# An antibody Fv against an acidic face of an AsnC/Lrp protein

The surface this Fv covers is mostly helical, with a small hydrophobic patch bordered by carboxylates and an acidic loop alongside. It belongs to a Bacillales transcription regulator containing an AsnC/Lrp ligand binding domain. All structures and binding outcomes here are computed predictions, not measurements.

Target: MEDKKIISEYCTVFNLRDLNRGTTTFILIKTEHCQALVDFCEEAEEVTDLFRISGEFNYLIKVQTASVEELAEFQDSLVHIGPSKSHICLKNILENRVLL

Starting Fv: VH: QVQLVESGGGVVRPGRSLRLSCAASGFSIRNKKMNWVRQAPGKGLEWVAYIRKKGNEIYYRDSVKGRFTISRDDSKNTLYLQMNSLRTEDTAVYYCARNYFHIGEEPIKVAKKLVWGLGTTVTVSS VL: DIVMTQSPLSLSVTPGEPASISCRSSQSLLNKYGNNLLDWYLQKPGHSPQLLIYLASYRDSGVPDRFSGSGSGTEYTLKISRVEAEDVGVYYCMQHLQAQLTFGQGTKLEIK

Backbone model:
């Protein structure tokens, strides 16, 4: 099972948590400056995922930081992009479930 | 508010070692890509070494590979450059520099810049 | 390594007159989003380098509008529309397409 890379993703997440000891935050952003957000998120190593989504907000960012201060610095670096809502992940209950 | 202060420079003979430090204040270096850049007397700017925010990717200019080691201690908010087997051509002012990255206000675009320290002088002479 | 070549290496300019500095790279500095990853720095005598222009054409905050940048791909130009005494120093272009930063040789600007 592990030799077929089925578990490699869980191992990577565990190692990153041990090294980073951090907090995951989900940030919803509404912006007209789509390319600027994409460019920024590709450079920002705190960003693990960026999604274009439907609804009031058009992007969802998954960010991992080691402290609230680091999260605040990340948010300040995006302050001009548009309205946002941030939701700190309190607990991972089910993540990266493999189907099929 | 953001400040980088280098120290550890001095006068040494060829073949000796020095360790440079760069103390950061006003920000955490943990999430920052960090560089050392040097400038020989009367000469231009020359990049020396680069370290990623977690220390997992390190690059050196060819002329210093195997002699210089860049490192960081995030708990002390400090960047280091260990310089071994120093040569006269290593004589320079050494700057620590952080990659700063944000969305600019006017225009609204990704802005990248280096934030520079004050510099520390290394002189390698007989 | 991306080689950056500046010209001229030295300028002597009468105050109030324009100045132009060119920078050429050994390969294109465009990223996949069409941004030119080329910056211009000024190092005034006795100081650390300071950013003037980022992404080839955008002025950093507080930089006077007499400074302008242009160019794309492998060729870039910094222009000063009216040189002032405070503009004295060495101008560098720098690429940051790669983690290994490279600088032009520098252009020393002096006042006649």
């Amino acid at each position: 099972m592990e030799d077929k890379k089925i578990i490699s993703e869980y191992c990577t997440v565990f190692n990153l948590r041990d090294l980073n000891r951090g907090t995951t935050t989900f940030i919803l952003i509404k912006t007209e400056h789509c390319q600027a957000l994409v460019d920024f998120c590709e450079e920002a190593e705190e960003v693990t995922d960026l999604f274009r989504i439907s609804g009031e907000f058009n992007y969802l960012i998954k960010v991992q930081t080691a402290s609230v201060e680091e999260l605040a610095e990340f948010q300040d670096s995006l302050v001009h992009i548009g309205p946002s809502k941030s939701h700190i992940c309190l607990k991972n209950i089910l993540e990266n479930r493999v189907l099929l | 508010q953001v400040q980088l202060v280098e120290s550890g420079g001095g006068v040494v003979r060829p073949g000796r070692s020095l360790r440079l430090s760069c103390a950061a204040s006003g920000f955490s270096i943990r999430n920052k890509k960090m560089n050392w850049v040097r400038q020989a007397p009367g000469k231009g700017l020359e990049w020396v070494a680069y370290i990623r925010k977690k220390g997992n990717e390190i690059y050196y200019r060819d002329s210093v590979k195997g002699r210089f080691t860049i490192s960081r201690d995030d708990s002390k908010n400090t960047l280091y450059l260990q310089m071994n087997s120093l040569r006269t051509e290593d004589t320079a002012v050494y700057y620590c520099a952080r990659n700063y990255f944000h969305i600019g206000e006017e225009p609204i675009k990704v802005a990248k810049k280096l934030v520079w320290g004050l510099g520390t002088t290394v002189t390698v002479s007989s | 390594d991306i080689v950056m070549t500046q010209s001229p290496l030295s300028l002597s300019v009468t105050p109030g007159e324009p100045a132009s500095i060119s920078c050429r790279s050994s390969q294109s500095l465009l990223n996949k989003y069409g941004n030119n990853l080329l910056d211009w720095y000024l190092q005034k005598p006795g100081h650390s380098p300071q950013l003037l222009i980022y992404l080839a054409s955008y002025r950093d905050s507080g930089v006077p509008d007499r400074f302008s940048g242009s160019g794309s791909g492998t060729e870039y130009t910094l222009k000063i529309s009216r040189v002032e005494a405070e503009d004295v120093g060495v101008y560098y272009c720098m690429q940051h397409l790669q983690a290994q930063l490279t600088f032009g040789q520098g252009t020393k600007l002096e006042i006649k």

Numbering is sequential along each chain. Binder residues are marked VH or VL, and unmarked residues are the target's. CDR-H3 lies across Ala36, Phe40, Leu78 and Ile81, while CDR-H1, CDR-H2 and CDR-L1 face the surrounding acids. Each mutant is built on and compared with the baseline, the best design so far.

## 1. VH Lys112Arg

VH Lys112 in CDR-H3 lies against Glu43 in a salt bridge. Arginine appears to impair predicted binding, and the mutant cannot be placed reliably. Since the charge is conserved, the bulkier guanidinium may be the problem.

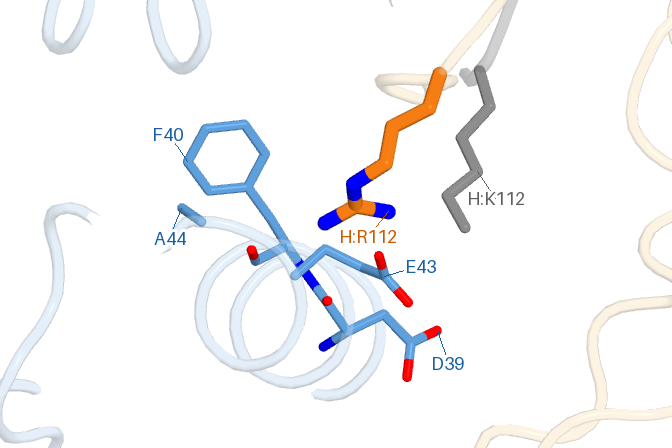
VH Lys112Arg laid onto the earlier pose near Glu43, with the old side chain gray, the new one orange and target residues blue. Only one of the repeated predictions is pictured each time, with dashes for its possible hydrogen bonds; the discussion ignores those that don't recur across predictions.

## 2. VH Lys32His and VL Tyr33Arg

VH Lys32 in CDR-H1 pairs with Glu73. VL Tyr33 in CDR-L1 contacts Gln35, Val38 and Asp39 and hydrogen-bonds to Glu42. The double mutant is predicted to bind about as strongly and is not kept. The arginine bridges Asp39 and Glu42, while the histidine only grazes Glu73, so a gain and a loss may cancel.

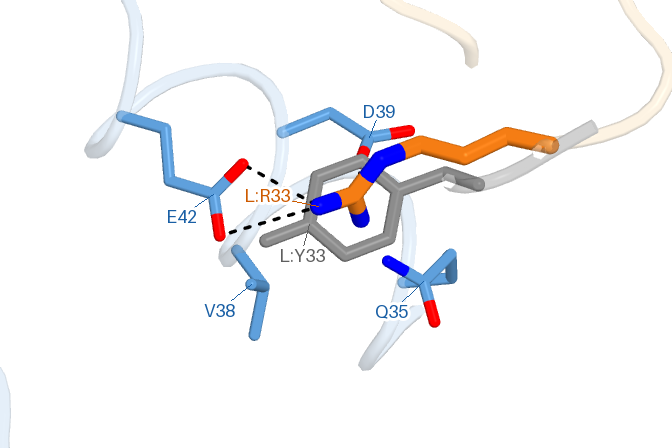
VL Tyr33Arg with Gln35, Val38, Asp39 and Glu42.

## 3. VH Phe27Pro and VH Lys32Gly

In CDR-H1, VH Phe27 brushes Glu73, the salt-bridge partner of VH Lys32. Modelled binding trails the baseline, with no dependable pose. Lost charge or altered backbone flexibility could be responsible, and neither mutation can be singled out.

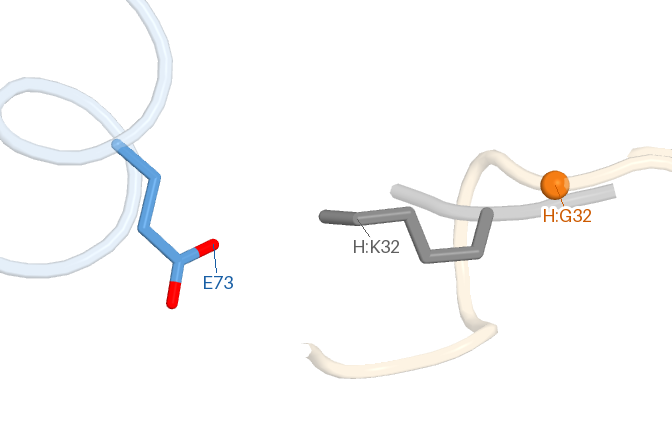
VH Lys32Gly with Glu73.

## 4. VH Ser28Asn

VH Ser28 in CDR-H1 is just within reach of Glu70 and Glu73. With asparagine, computed affinity shows no real departure from the baseline, which stays. The new side chain skims Glu70, and some CDR-H3 contacts with Ser77 and Leu78 drop away without evident cost.

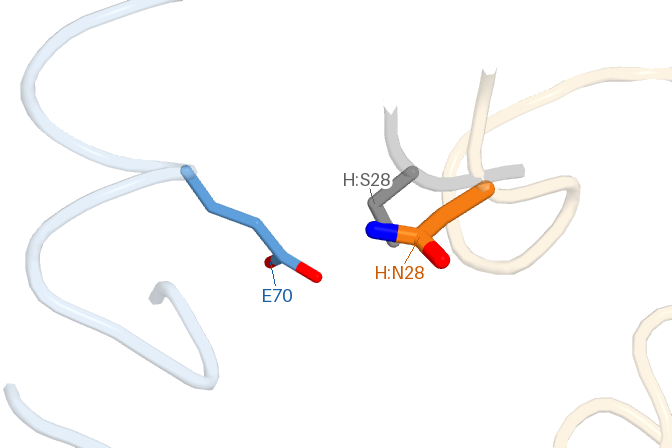
VH Ser28Asn with Glu70.

## 5. VH Ile103Ala and VH Ile108Thr

In CDR-H3, VH Ile103 covers the hydrophobic patch and makes a backbone-to-backbone hydrogen bond with Ser77, while VH Ile108 rests on His33. Together the mutations appear to weaken predicted binding. The pose becomes uncertain, plausibly because the smaller side chains bury less nonpolar surface.

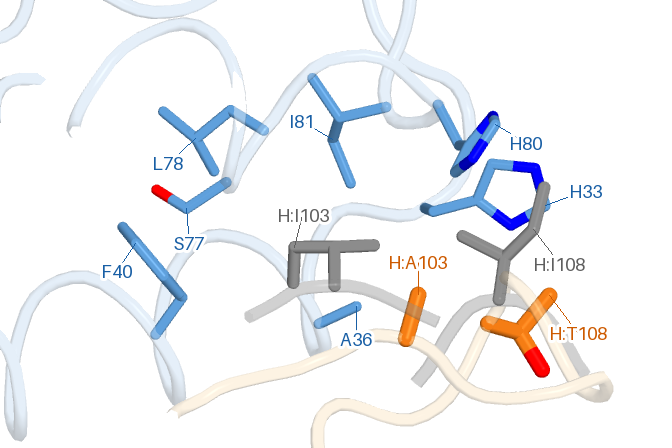
VH Ile103Ala and VH Ile108Thr laid onto the earlier pose, with His33, Phe40, Leu78 and Ile81.

## 6. VH His102Asp

VH His102 in CDR-H3 sits against Ser77. The aspartate mutant is expected to bind less strongly. Its placement is unresolved, but an added carboxylate may be unwelcome on so acidic a surface.

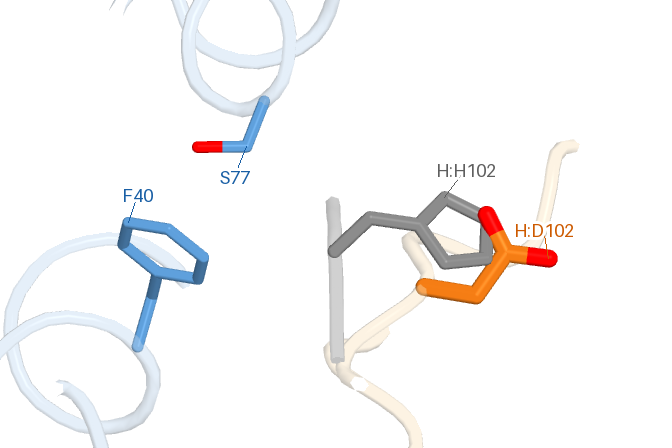
VH His102Asp with Phe40 and Ser77.

## 7. VL Tyr33Arg

VL Tyr33, lying along the helix from Gln35 to Glu42, now changes alone. Predicted binding surpasses the baseline, and the mutation is carried forward. Arginine again bridges Asp39 and Glu42, so charge complementarity is the likely gain, and VH Lys32His probably masked it in mutant 2. Elsewhere VH Lys32 picks up Glu46, VH Arg30 leaves Glu70, and both VH Arg30 and VH Lys54 approach the like-charged Arg21.

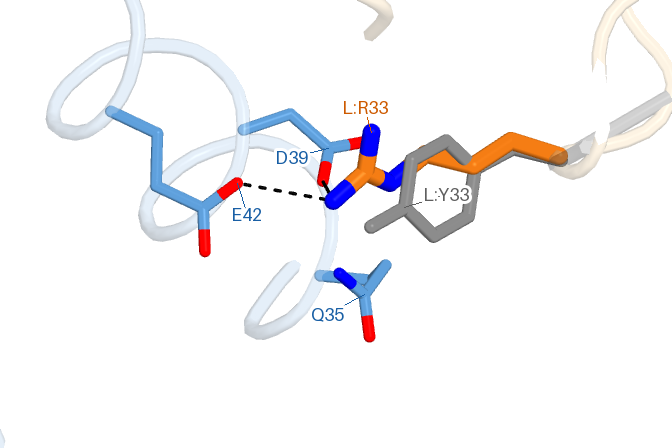
VL Tyr33Arg with Gln35, Asp39 and Glu42, the old binder laid onto the new pose.

## 8. VH Lys53Ser and VH Gly104Ser

VH Lys53 in CDR-H2 leans on Glu45 without a salt bridge, and VH Gly104 in CDR-H3 grazes His80. Computed affinity improves, and both serines join the baseline. VH Ser53 hydrogen-bonds to Glu45, VH Ser104 still hardly meets His80, and VH Lys32 loses its bridge to Glu46. The hydrogen bond is a plausible explanation, though neither mutation is tested alone.

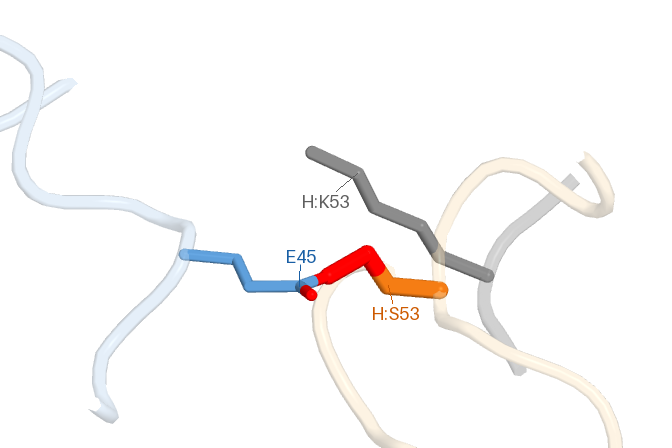
VH Lys53Ser with Glu45.

## 9. VH His102Leu

VH His102, still against Ser77, now becomes leucine. This appears to impair predicted binding severely, leaving no trustworthy pose. With both an acidic and a hydrophobic replacement faring poorly, the position may need the imidazole's particular shape or polarity.

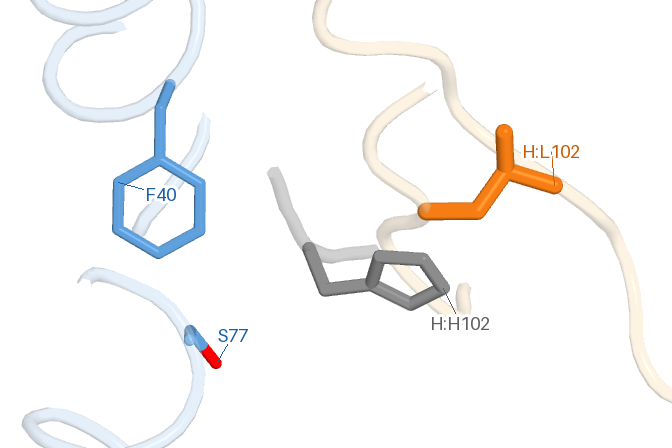
VH His102Leu with Phe40 and Ser77.

## 10. VH Lys112Met

VH Lys112 still pairs with Glu43. The methionine mutant is predicted to bind more strongly and becomes the baseline. Methionine makes no consistent target contact, but VH Tyr100 gains Ser77, VH Lys32 regains Glu46 and VH Arg30 settles against Arg21, while VL Arg33 loses its bridge to Glu42. The benefit looks indirect: perhaps a slender, neutral chain seats CDR-H3 better than lysine or the bulkier arginine.

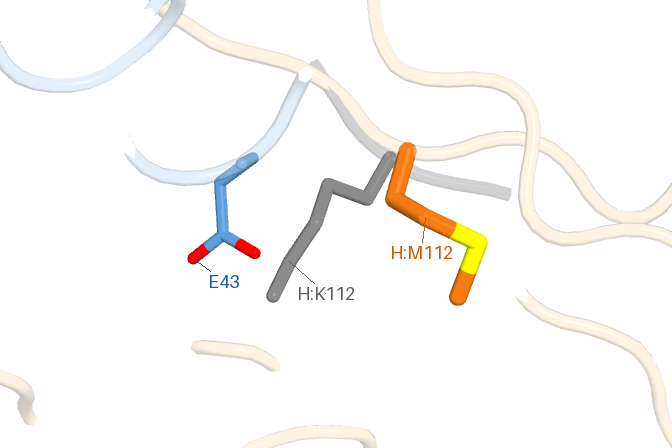
VH Lys112Met with Glu43.

## 11. VH Tyr100Val

VH Tyr100 in CDR-H3 lies over Glu73 and Ser77. With valine, modelled binding falls behind the baseline. The short side chain holds neither contact, presumably for lack of reach, and a new contact between VH Phe27 and Glu70 does not compensate.

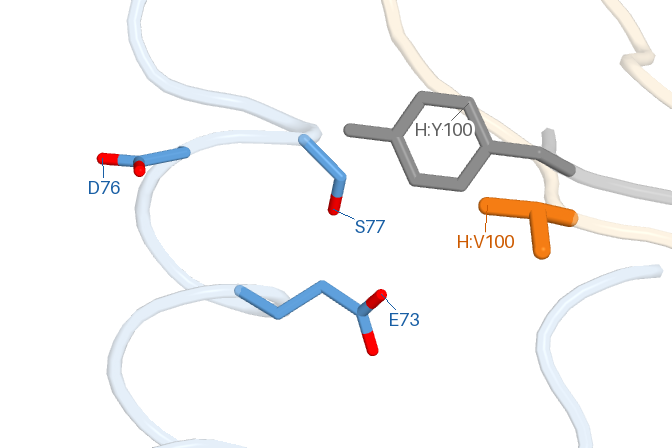
VH Tyr100Val with Glu73, Asp76 and Ser77.

## 12. VH Phe101Lys and VH Ile103Ser

In CDR-H3, VH Phe101 contacts Glu43, and VH Ile103 covers the hydrophobic patch and His80. Computed affinity declines sharply, and no convincing pose emerges. Polar side chains probably leave the patch poorly covered, although the loss cannot be apportioned between them.

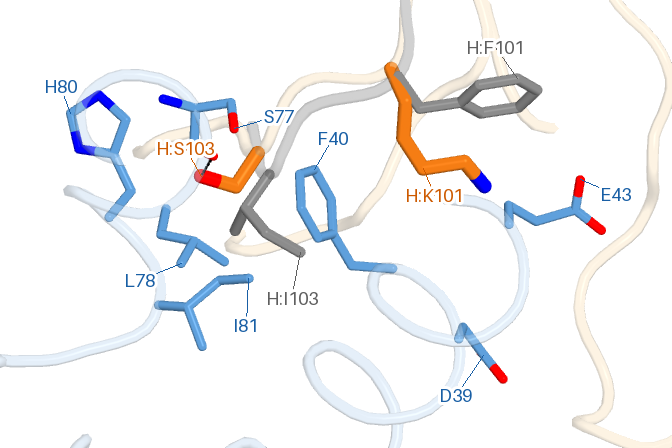
VH Phe101Lys and VH Ile103Ser with Phe40, Glu43, Leu78 and Ile81.

## 13. VH Glu105His

VH Glu105 in CDR-H3 rests against His80. Histidine appears to leave predicted binding essentially unchanged and is not kept. It preserves the contact and adds a hydrogen bond to His80, which may merely replace one to water.

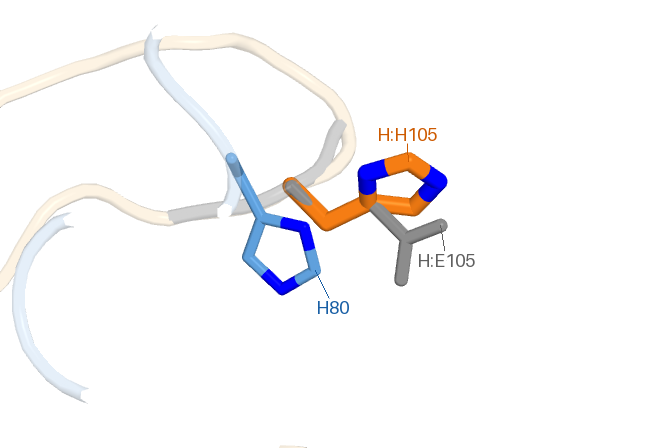
VH Glu105His with His80.

## 14. VH Lys54Gln

VH Lys54 in CDR-H2 makes only glancing contact with Glu45. The glutamine mutant is expected to bind about as strongly, so lysine stays. Glutamine finds no lasting partner, suggesting that this side chain contributes little.

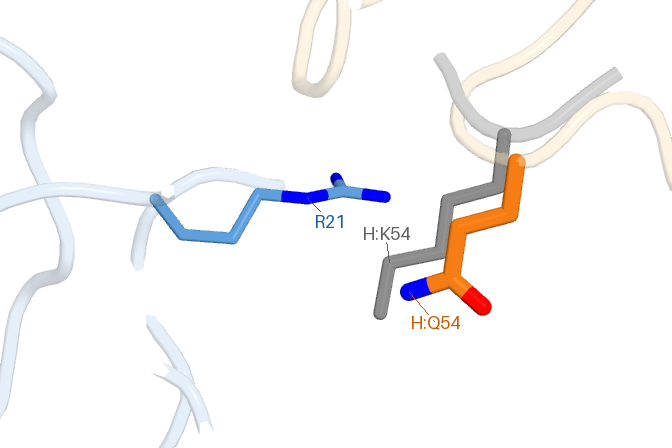
VH Lys54Gln with Arg21.

## 15. VH Phe27Trp and VH Asn31Arg

In CDR-H1, VH Phe27 brushes Glu73 and VH Asn31 sits against Glu46. Predicted binding exceeds that of the baseline, and both mutations are kept. Tryptophan lies against Glu70, arginine extends across Glu45, Glu46 and Gln64, and VH Lys32 adds packing against Glu46. Broader contact and extra positive charge by the acidic loop could both help, but their shares are unknown.

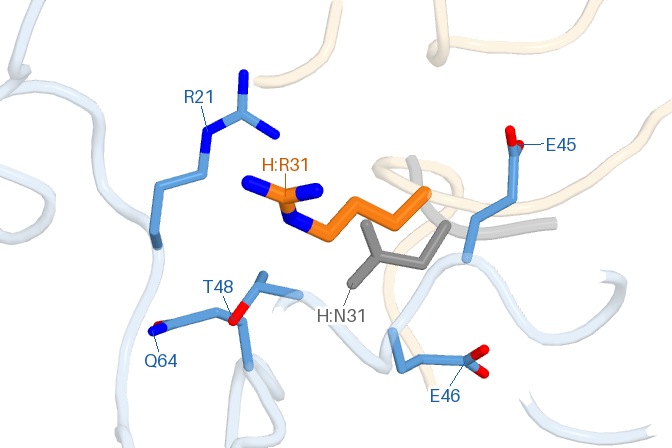
VH Asn31Arg with Glu45, Glu46 and Gln64.

## 16. VH Arg30Glu

VH Arg30 in CDR-H1 lies against Arg21 despite their like charges. With glutamate, computed affinity stays level, and the baseline stands. The glutamate forms no stable contact, so any relief of repulsion may be offset by lost packing.

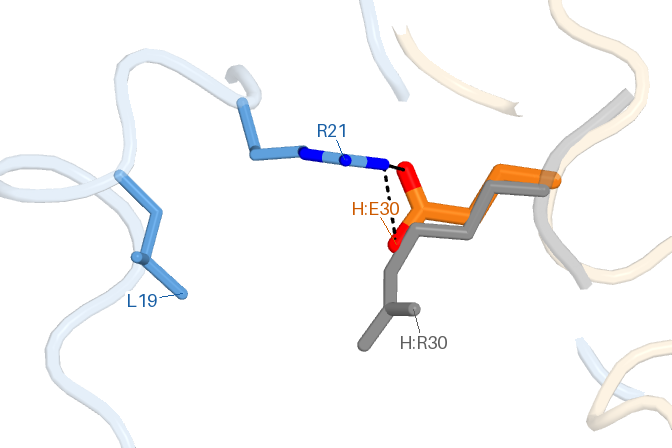
VH Arg30Glu with Leu19 and Arg21.

## 17. VH Phe101Tyr

VH Phe101 now contacts both Phe40 and Glu43. Tyrosine appears to make no real difference to predicted binding, and phenylalanine stays. The same contacts persist, suggesting that the ring does the work and the hydroxyl is simply tolerated.

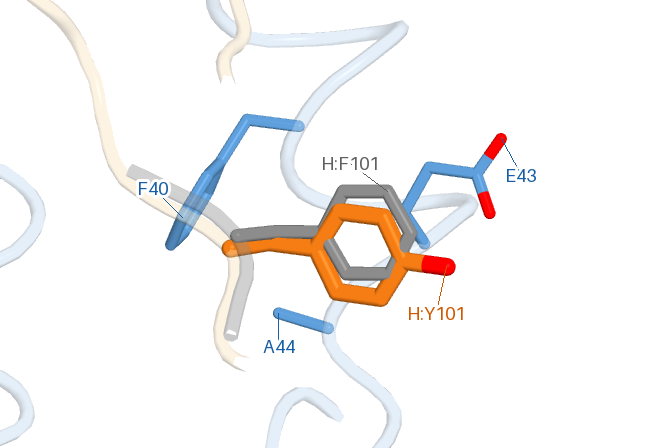
VH Phe101Tyr with Phe40, Glu43 and Ala44.

## What this surface wants

The best design is mutant 15, predicted to bind far better than the start, in a confidently modelled pose. It carries VL Tyr33Arg together with the VH mutations Phe27Trp, Asn31Arg, Lys53Ser, Gly104Ser and Lys112Met.

Final Fv: VH: QVQLVESGGGVVRPGRSLRLSCAASGWSIRRKKMNWVRQAPGKGLEWVAYIRSKGNEIYYRDSVKGRFTISRDDSKNTLYLQMNSLRTEDTAVYYCARNYFHISEEPIKVAMKLVWGLGTTVTVSS VL: DIVMTQSPLSLSVTPGEPASISCRSSQSLLNKRGNNLLDWYLQKPGHSPQLLIYLASYRDSGVPDRFSGSGSGTEYTLKISRVEAEDVGVYYCMQHLQAQLTFGQGTKLEIK

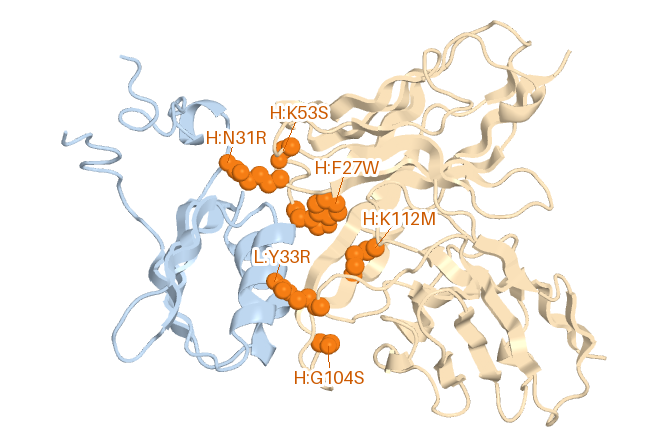
The final complex, with the target pale blue, the binder pale orange and side chains that differ from the start as orange spheres.

The predictions favor a largely nonpolar CDR-H3 at the center. VH Ile103 and VH Val110 cover the patch around Phe40, VH Ile108 meets His33 and His80, and either phenylalanine or tyrosine serves at VH 101. Beside Ser77, VH Tyr100 and VH His102 outrank the replacements tried. At VH 112, methionine is preferred to lysine or arginine, even at the cost of a salt bridge.

Around the center, they favor basic residues and hydrogen-bond donors facing the acids: VL Arg33 at Asp39, VH Lys33 at Glu43, VH Arg52 and VH Ser53 at Glu45, and VH Arg31 and VH Lys32 at Glu46. VH Trp27 adds a broad ring against Glu70, though it and the changes at VH 31, 53 and 104 are supported only as members of pairs. The substitutions tried at VH 28, 30, 54 and 105 matter little.

The predictions argue against shrinking the hydrophobic CDR-H3 side chains or making them strongly polar, against aspartate or leucine at VH 102, and probably against removing the charge of VH Lys32.